# Side-chain swaps in a minibinder against a TlpA family reductase

The target was a TlpA family protein disulfide reductase from Croceimicrobium.

Target sequence: MKYSFYLFAFICFTSQSFAQSNTREAPEYPWLNQKFPVDQFINFEGDSSLLFQSDTIYMLSFWYSSCPPCLAEIPALNKLKEDFKGQKIRFLAITFDSQEEWSQFLILQPFDFEHFQMDRNFINQYRLAFGYPSNLILDANGIVRYQKSGGHTDPEKAWEIYDLMKEEINKVLSER

Starting binder: MLTKEQKVELILEYFRLVAEQNGGIDEDYLDQLRPYFENLSDELIEEQYEIVLEIGASYIEGLEERFDEFLEERQ

A model of the two together, with the target as the first chain:
């Protein structure tokens, strides 16, 4: 059986909620207000990056190239990273796509985050992505301070992610 | 047995179906995506198609039935 009960449960709840802007009785992201369970990320060159070693905070974006709302967000995410240039935040994009898929996609659509690969079964097993896209803000100690599941495929509406993340990033930066 | 071309068209149809739930479709954007998928190897397209079925079935009710209808309309 290649399908996961965890994947089905997460996607069903998050998909239905996002169309109506509000969600009631939705399951909560399991790591919200908890230490994110992964502190080492491997880029597409095989180099490891160890997180939570300084006062830097983190935005994580879980995506893949066949994910319509993931792709629609990318221009807004690029602008977000540019607008925080020089501040103590790192912007990490995590995908289960292969190196060939990832590199070919980036030719079509630049995505200016730091890029990492993670096994899809591992992401599912630990519920690191709560549907796709999953956008997280982590403080310097690795505590998940904000999580947003899903998004819009309409390019103009997809820019909502910019305002949401900017607000939450500024909150966490101010608490340093 | 789906051809590579059919798998690419089904992945793009999945993009349309998700967009319908979110209030719109951008055909110019889909036209920009098509070459990306067309340039993947047969093996990678098969993998992407399988991922769309696994993950997309949770977003789109009756996804495989919709794919069957899409292909029938284009025979």
């Amino acid at each position: 059986m290649k399908y996961s009960f965890y994947l089905f449960a997460f996607i069903c709840f998050t998909s239905q909620s996002f169309a109506q802007s509000n969600t009631r009785e939705a399951p909560e992201y399991p790591w919200l207000n908890q230490k994110f369970p992964v502190d080492q990320f491997i880029n597409f060159e095989g180099d490891s990056s160890l997180l939570f070693q300084s006062d830097t905070i983190y935005m994580l974006s879980f995506w893949y190239s066949s994910c319509p709302p993931c792709l629609a967000e990318i221009p807004a995410l690029n602008k977000l990273k540019e607008d925080f240039k020089g501040q103590k935040i790192r912007f990490l994009a995590i995908t289960f796509d292969s190196q060939e898929e990832w590199s070919q996609f980036l030719i079509l659509q630049p995505f200016d985050f730091e890029h990492f690969q993670m096994d899809r079964n591992f992401i599912n097993q630990y519920r690191l992505a709560f549907g796709y896209p999953s956008n997280l803000i982590l403080d310097a100690n690795g505590i998940v301070r904000y999580q947003k599941s899903g998004g819009h495929t309409d390019p103009e509406k997809a820019w909502e992610i910019y305002d949401l993340m900017k607000e939450e990033i500024n909150k966490v930066l101010s608490e340093r | 047995m789906l051809t590579k071309e059919q798998k690419v068209e089904l992945i793009l149809e999945y993009f349309r179906l998700v967009a319908e739930q979110n209030g719109g479709i951008d055909e110019d954007y889909l036209d920009q995506l098509r070459p990306y998928f067309e340039n993947l190897s047969d093996e990678l397209i098969e993998e992407q198609y399988e991922i769309v079925l696994e993950i997309g079935a949770s977003y789109i009710e009756g996804l495989e039935e919709r794919f069957d209808e899409f292909l029938e309309e284009r025979q």

All structures and binding changes described here are computed predictions, not experimental observations.

Trial 1. S41A+L44I+E54Q, placed in the starting binder, was predicted to be highly unfavorable to binding. The binder's L44 had rested against the target's E100 and E101, S41 had grazed E100, and E54 had formed a salt bridge with the target's R120. Glutamine lacks the charge for that bridge, which may have mattered, but the variant had no reliable placement to inspect. The starting design remained the baseline.

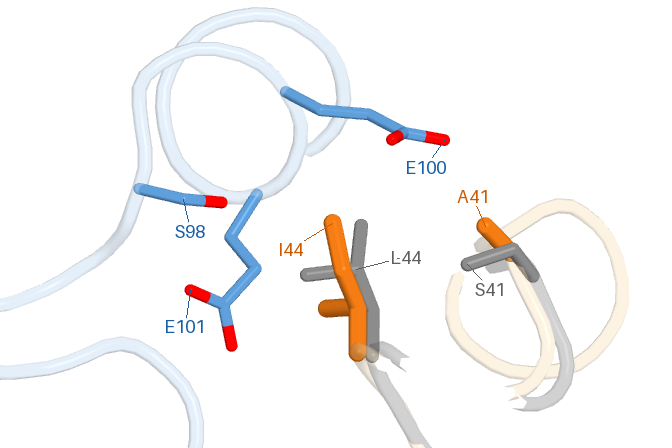
L44I and S41A beside the target's S98, E100 and E101, with old side chains in gray, new ones in orange and target residues in blue. Dashes in these pictures mark polar contacts in a single prediction; the description keeps to bonds found in a majority of the models.

Trial 2. For L44A+S58N+R74M, the prediction was improved binding. Binder positions 58 and 74 had no lasting contact with the target before or after. The smaller A44 kept the target's E101 but let go of E100, which the binder's L40 and the backbone of S41 picked up. Trimming the leucine may have let that loop settle closer, though no swap was tested alone. Elsewhere, the binder's N22 gained a hydrogen bond to T153, while Y29 left L71. This became the baseline.

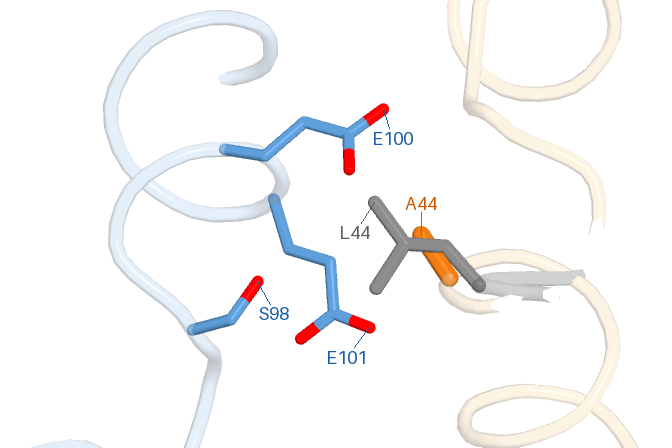
L44A near the target's S98, E100 and E101.

Trial 3. The E47R variant was a keeper, expected to bind better. In the binder's third helix, E47 had put a negative charge close to the target's E101. Arginine formed a salt bridge with that residue and a hydrogen bond to the backbone of F96. The binder's I55 also reached R120, although N22 lost its bond to T153. This swap came alone, so the credit was its own, most likely for turning repulsion into attraction. It joined the baseline.

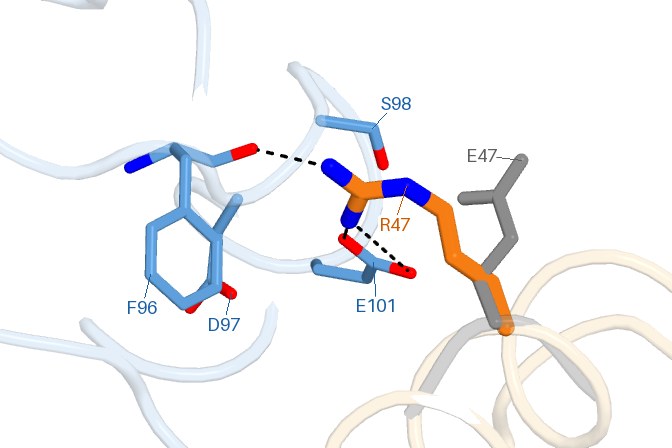
E47R with the target's F96, D97, S98 and E101.

Trial 4. A19V+N22D+L33E yielded a binder predicted to grip far less firmly than the baseline. The binder's A19 and N22 had only skimmed the target around T153, while L33 had leaned on its L71. No dependable complex emerged, so any explanation is tentative, but a glutamate would be poorly suited to that hydrophobic neighbor.

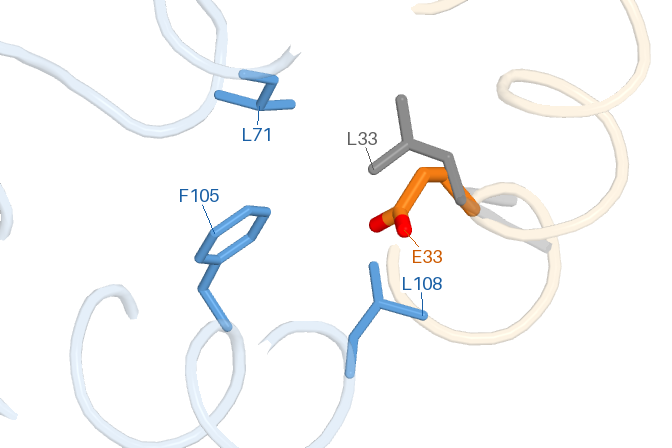
L33E, laid onto the earlier design's pose, near the target's L71, F105 and L108.

Trial 5. The A19S+S41N+V52A variant seemed, in the model, to bind much less strongly than the baseline. Yet the swapped residues behaved as before: N41 kept the hydrogen bonds to the target's E100, and positions 19 and 52 still brushed its T153 and S66. The losses came elsewhere, as the binder's L40 left E100 and I55 left F96 and Y132. The contacts did not reveal which swap was responsible.

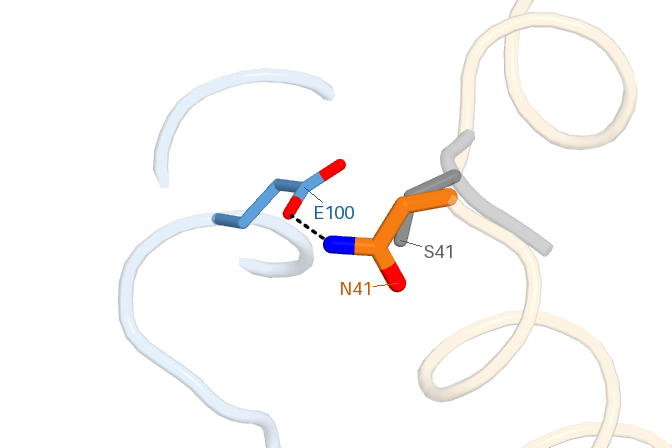
S41N beside the target's E100.

Trial 6. With L40F+E54H+Y59K, affinity was predicted to fall sharply. The binder's L40 had lain against the target's E100 and E101, E54 had paired with R120, and Y59 had hydrogen-bonded to the backbone of Y132. The variant could not be placed with confidence. As in the first trial, position 54 lost its negative charge, a plausible cost, but again other swaps came with it.

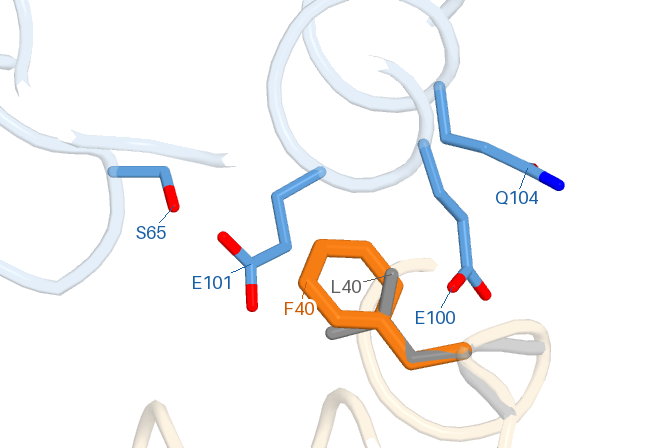
L40F, laid onto the earlier design's pose, with the target's S65, E100, E101 and Q104.

Trial 7. Placed in the baseline, Q32R+F37R+L40F appeared strongly unfavorable to predicted binding. The binder's R32 found no stable partner, R37 traded a ring's contact with the target's S66 for hydrogen bonds to S65 and S66, and F40 extended to Q104. Meanwhile the binder's Y36 lost its hold on S65, and L33 left L71. The new contacts may have come at the price of displacing better ones.

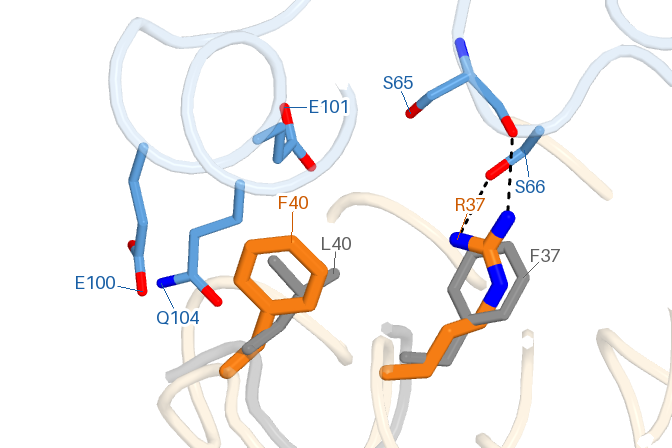
L40F and F37R among the target's S65, S66, E100, E101 and Q104.

Trial 8. The computed call on A19G+F37W+I51T was improved binding. The binder's T51 kept isoleucine's contacts with the target's Y64 and F96, G19 still grazed T153, and W37 only brushed S65, where phenylalanine had rested on S66. The gains lay elsewhere: the binder's D26 met P155, Y29 hydrogen-bonded to Q109, and P35 met L108. Its L33 eased away from L71, and L40 and A44 from E101. That suggested a shift in how the binder sat, attributable to no single swap. All three entered the baseline.

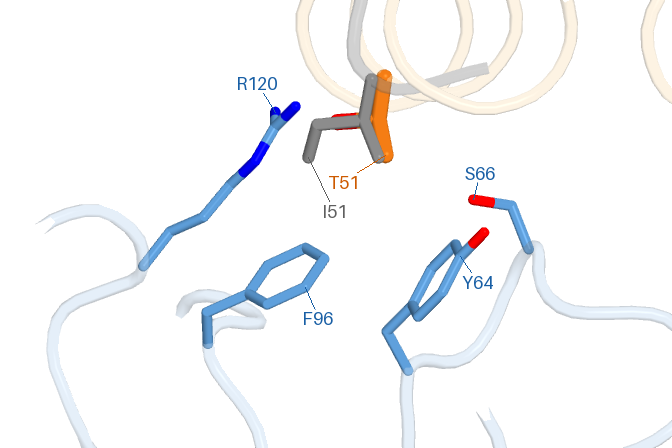
I51T with the target's Y64, S66, F96 and R120.

Trial 9. The F15I+S41D+R47E variant was one to drop, with weaker predicted binding. In the binder's first helix, F15 had spanned the target's S66, P68 and L71, whereas isoleucine reached only P68. D41 replaced hydrogen bonds to the target's E100 with a like charge, and E47 gave up the salt bridge to face E101 with another. Each swap had a plausible cost, and new contacts from the binder's Y29 and L33 apparently did not compensate.

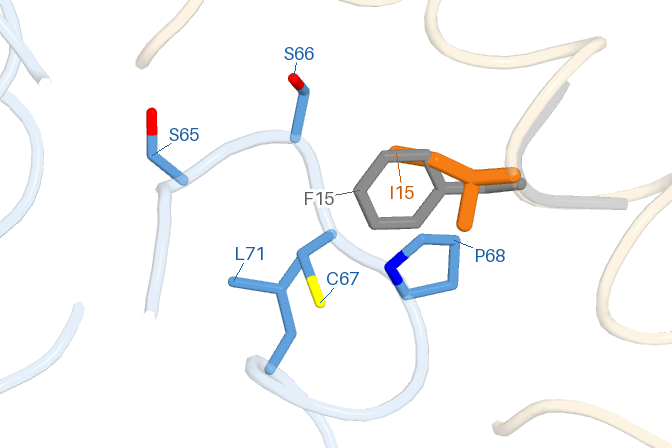
F15I against the target's S65, S66, C67, P68 and L71.

Trial 10. G19A+D28N+Q48R gave a binder expected to hold the target less firmly than the baseline. The binder's Q48 had hydrogen-bonded to the target's S65 and E101. Arginine bonded to S66 and formed salt bridges with D97 and E101, which looked attractive, while positions 19 and 28 changed little. However, the binder's G24 and D26 lost their hold on the target's T153, D154 and P155. Losing that loop may have outweighed the added charge pairing.

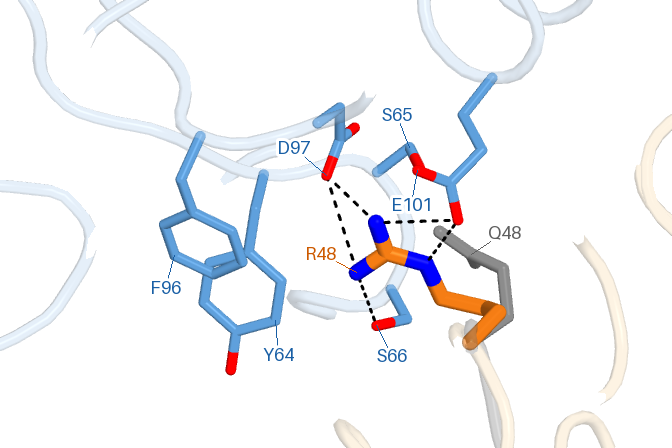
Q48R with the target's Y64, S65, S66, F96, D97 and E101.

Trial 11. The F15V variant was modelled as binding less strongly than the baseline. Valine kept the target's P68 but lost S66 and L71. The binder's W37 and L33 moved onto those residues, while its contacts with D154 and Q109 lapsed. Here position 15 was tested alone, and the likely lesson was that a short, branched side chain cannot cover the surface that a phenyl ring does.

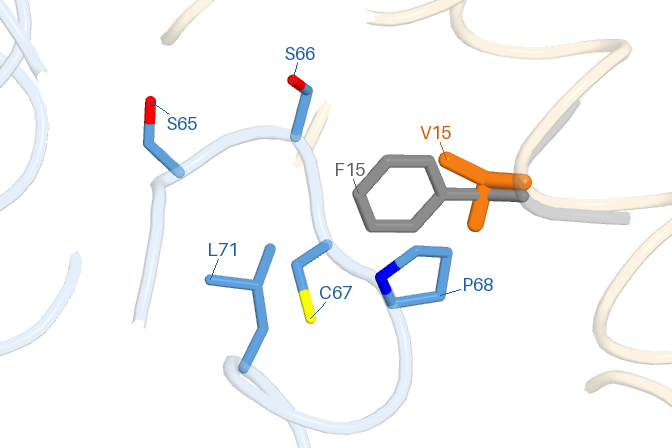
F15V near the target's S65, S66, C67, P68 and L71.

Trial 12. With F15I+Y29F+R47E, the expectation was a decrease in affinity. Once more, I15 reached only the target's P68, and E47 sat near the like charge of E101. The binder's F29 lay against L71 and Q109 but, lacking a hydroxyl, lost the hydrogen bond to Q109. Its own effect could not be separated from those of the other swaps.

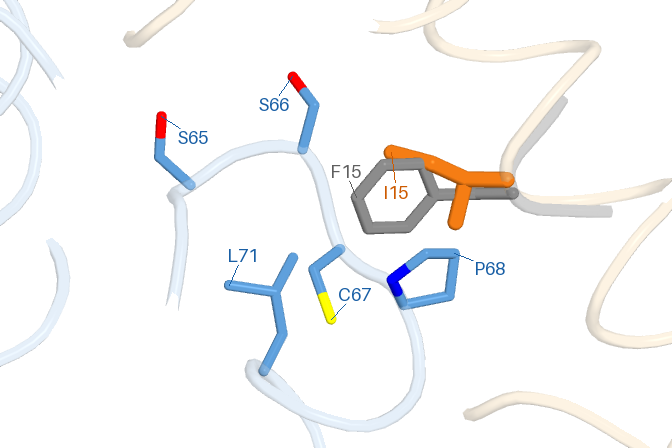
F15I beside the target's S65, S66, C67, P68 and L71.

Trial 13. In the baseline, R47E+E54K+I55T was predicted to be very unfavorable to binding. No trustworthy pose was found, but the charges suggested a reason. The binder's R47 had paired with the target's E101 and its E54 with R120, and both pairs now carried like charges. Threonine also offered less hydrophobic surface than I55 had presented to the target's Y64 and F96.

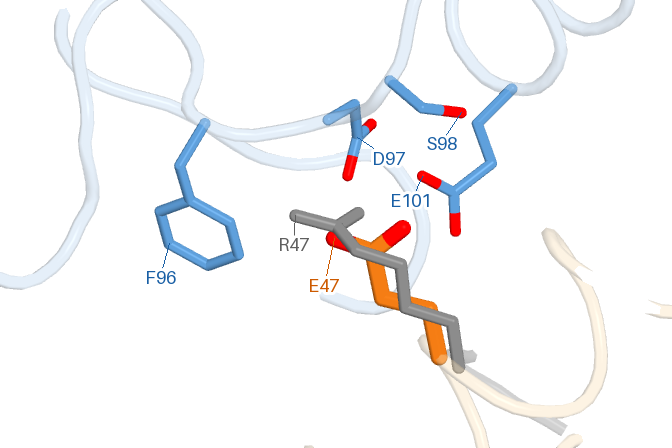
R47E, laid onto the earlier design's pose, with the target's F96, D97, S98 and E101.

Trial 14. For G24M+L40K+R47Y, the computed verdict was greatly weakened binding, with no convincing placement. The backbone of the binder's G24 had hydrogen-bonded to the target's T153 and D154, perhaps in a shape that methionine adopts less easily. L40 had rested on E100 and Q104, and tyrosine could not reproduce R47's salt bridge to E101. Any of these could have contributed.

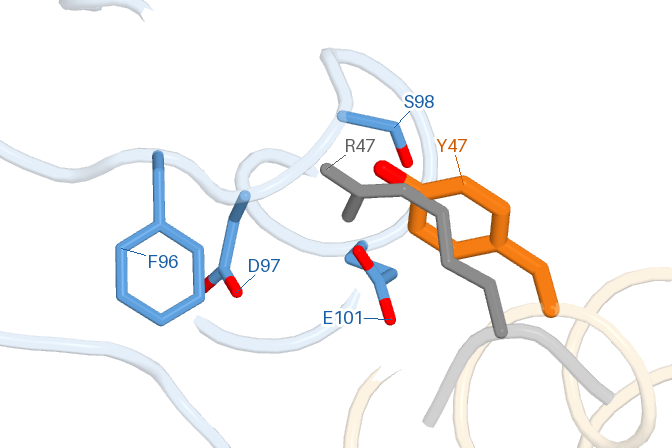
R47Y near the target's F96, D97, S98 and E101.

Trial 15. The I25H+L33I+R47L variant was a clear drop, predicted to bind far worse. Leucine at 47 merely grazed the target's E101, without the salt bridge or the bond to F96. The binder's H25 loosened isoleucine's contact with T153, and its neighbors G24 and D26 also came away. I33 did settle against the target's L108, but losses at both ends of the interface probably dominated.

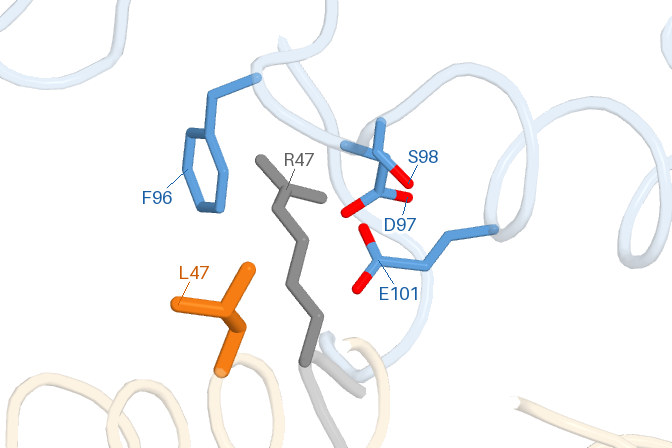
R47L with the target's F96, D97, S98 and E101.

Trial 16. F15H+Y29W+V52L produced a binder with a weaker predicted grip than the baseline. The binder's W29 gave up the hydrogen bond to the target's Q109 and spread over L71, A72 and P155, while L52 made no lasting contact. H15 retained only P68, as isoleucine and valine had, suggesting that a smaller, more polar ring was no substitute for phenylalanine.

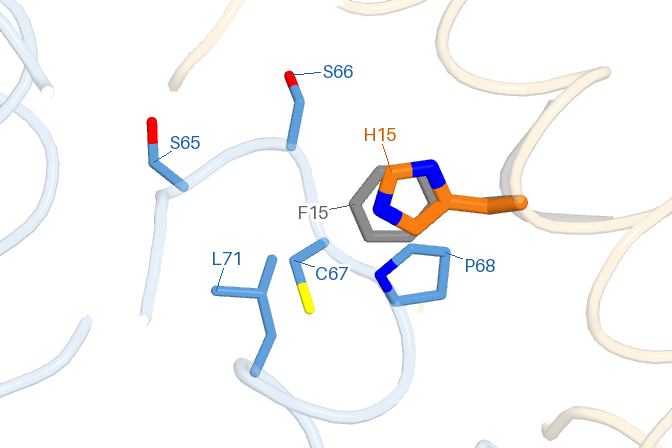
F15H against the target's S65, S66, C67, P68 and L71.

Trial 17. The N22R+R47H+T51K variant appeared, by prediction, to bind far less strongly than the baseline. The binder's K51 formed salt bridges with the target's D97 and E101 but left Y64. H47 kept only a hydrogen bond and contact with E101, and R22 just skimmed T153, where asparagine had sat snugly. Contacts with D154, P155 and Q109 also went. Evidently the new salt bridges did not make up for the rest.

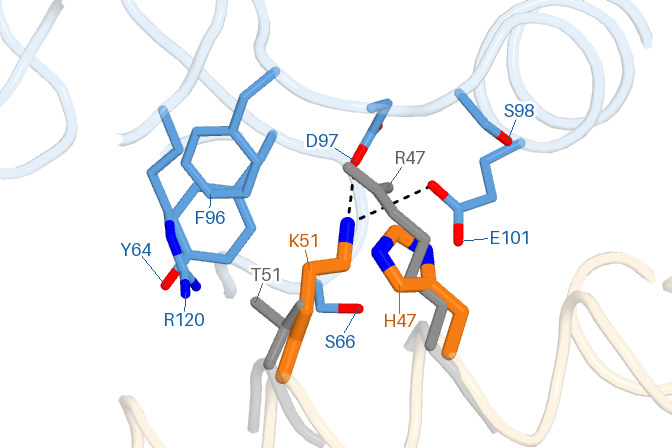
T51K and R47H among the target's Y64, S66, F96, D97, S98, E101 and R120.

The best design was the baseline from trial 8, carrying A19G+F37W+L44A+E47R+I51T+S58N+R74M. It had a confidently modelled interface and was predicted to bind far better than the start.

Final binder: MLTKEQKVELILEYFRLVGEQNGGIDEDYLDQLRPYWENLSDEAIERQYETVLEIGANYIEGLEERFDEFLEEMQ

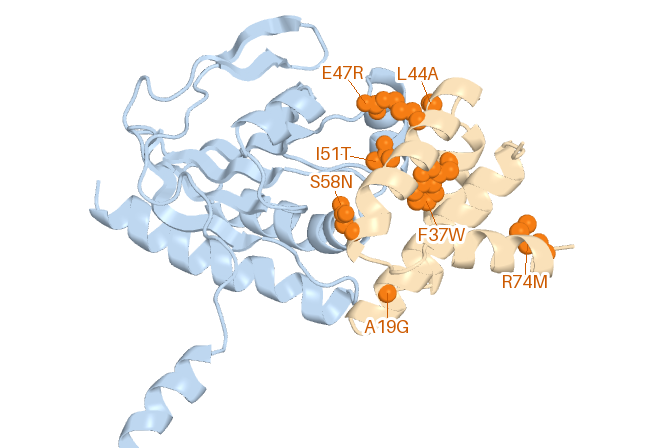
The whole final complex, with the target pale blue, the binder pale orange and side chains that differ from the start as orange spheres.

So what did this target want? The predictions most directly favored arginine at binder position 47, facing the target's E101, and phenylalanine at 15, covering S66, P68 and L71. Only these positions were tested alone.

The rest of the advice is less certain. The modelled interface used the binder's Y14 and V18 against P68, Y36 and Q48 as hydrogen-bonding partners for S65 and E101, and L40 and S41 at E100. It paired an acidic E54 with R120 and set T51 and the hydrophobic I55 against Y64 and F96. The binder's N22 and G24 to D26 held the target's T153 to P155, while Y29 bonded to Q109 and P35 met L108.

The predictions argued against acids facing the target's E100 and E101, against shorter or more polar side chains at binder position 15, and against adding salt bridges at the expense of contacts elsewhere.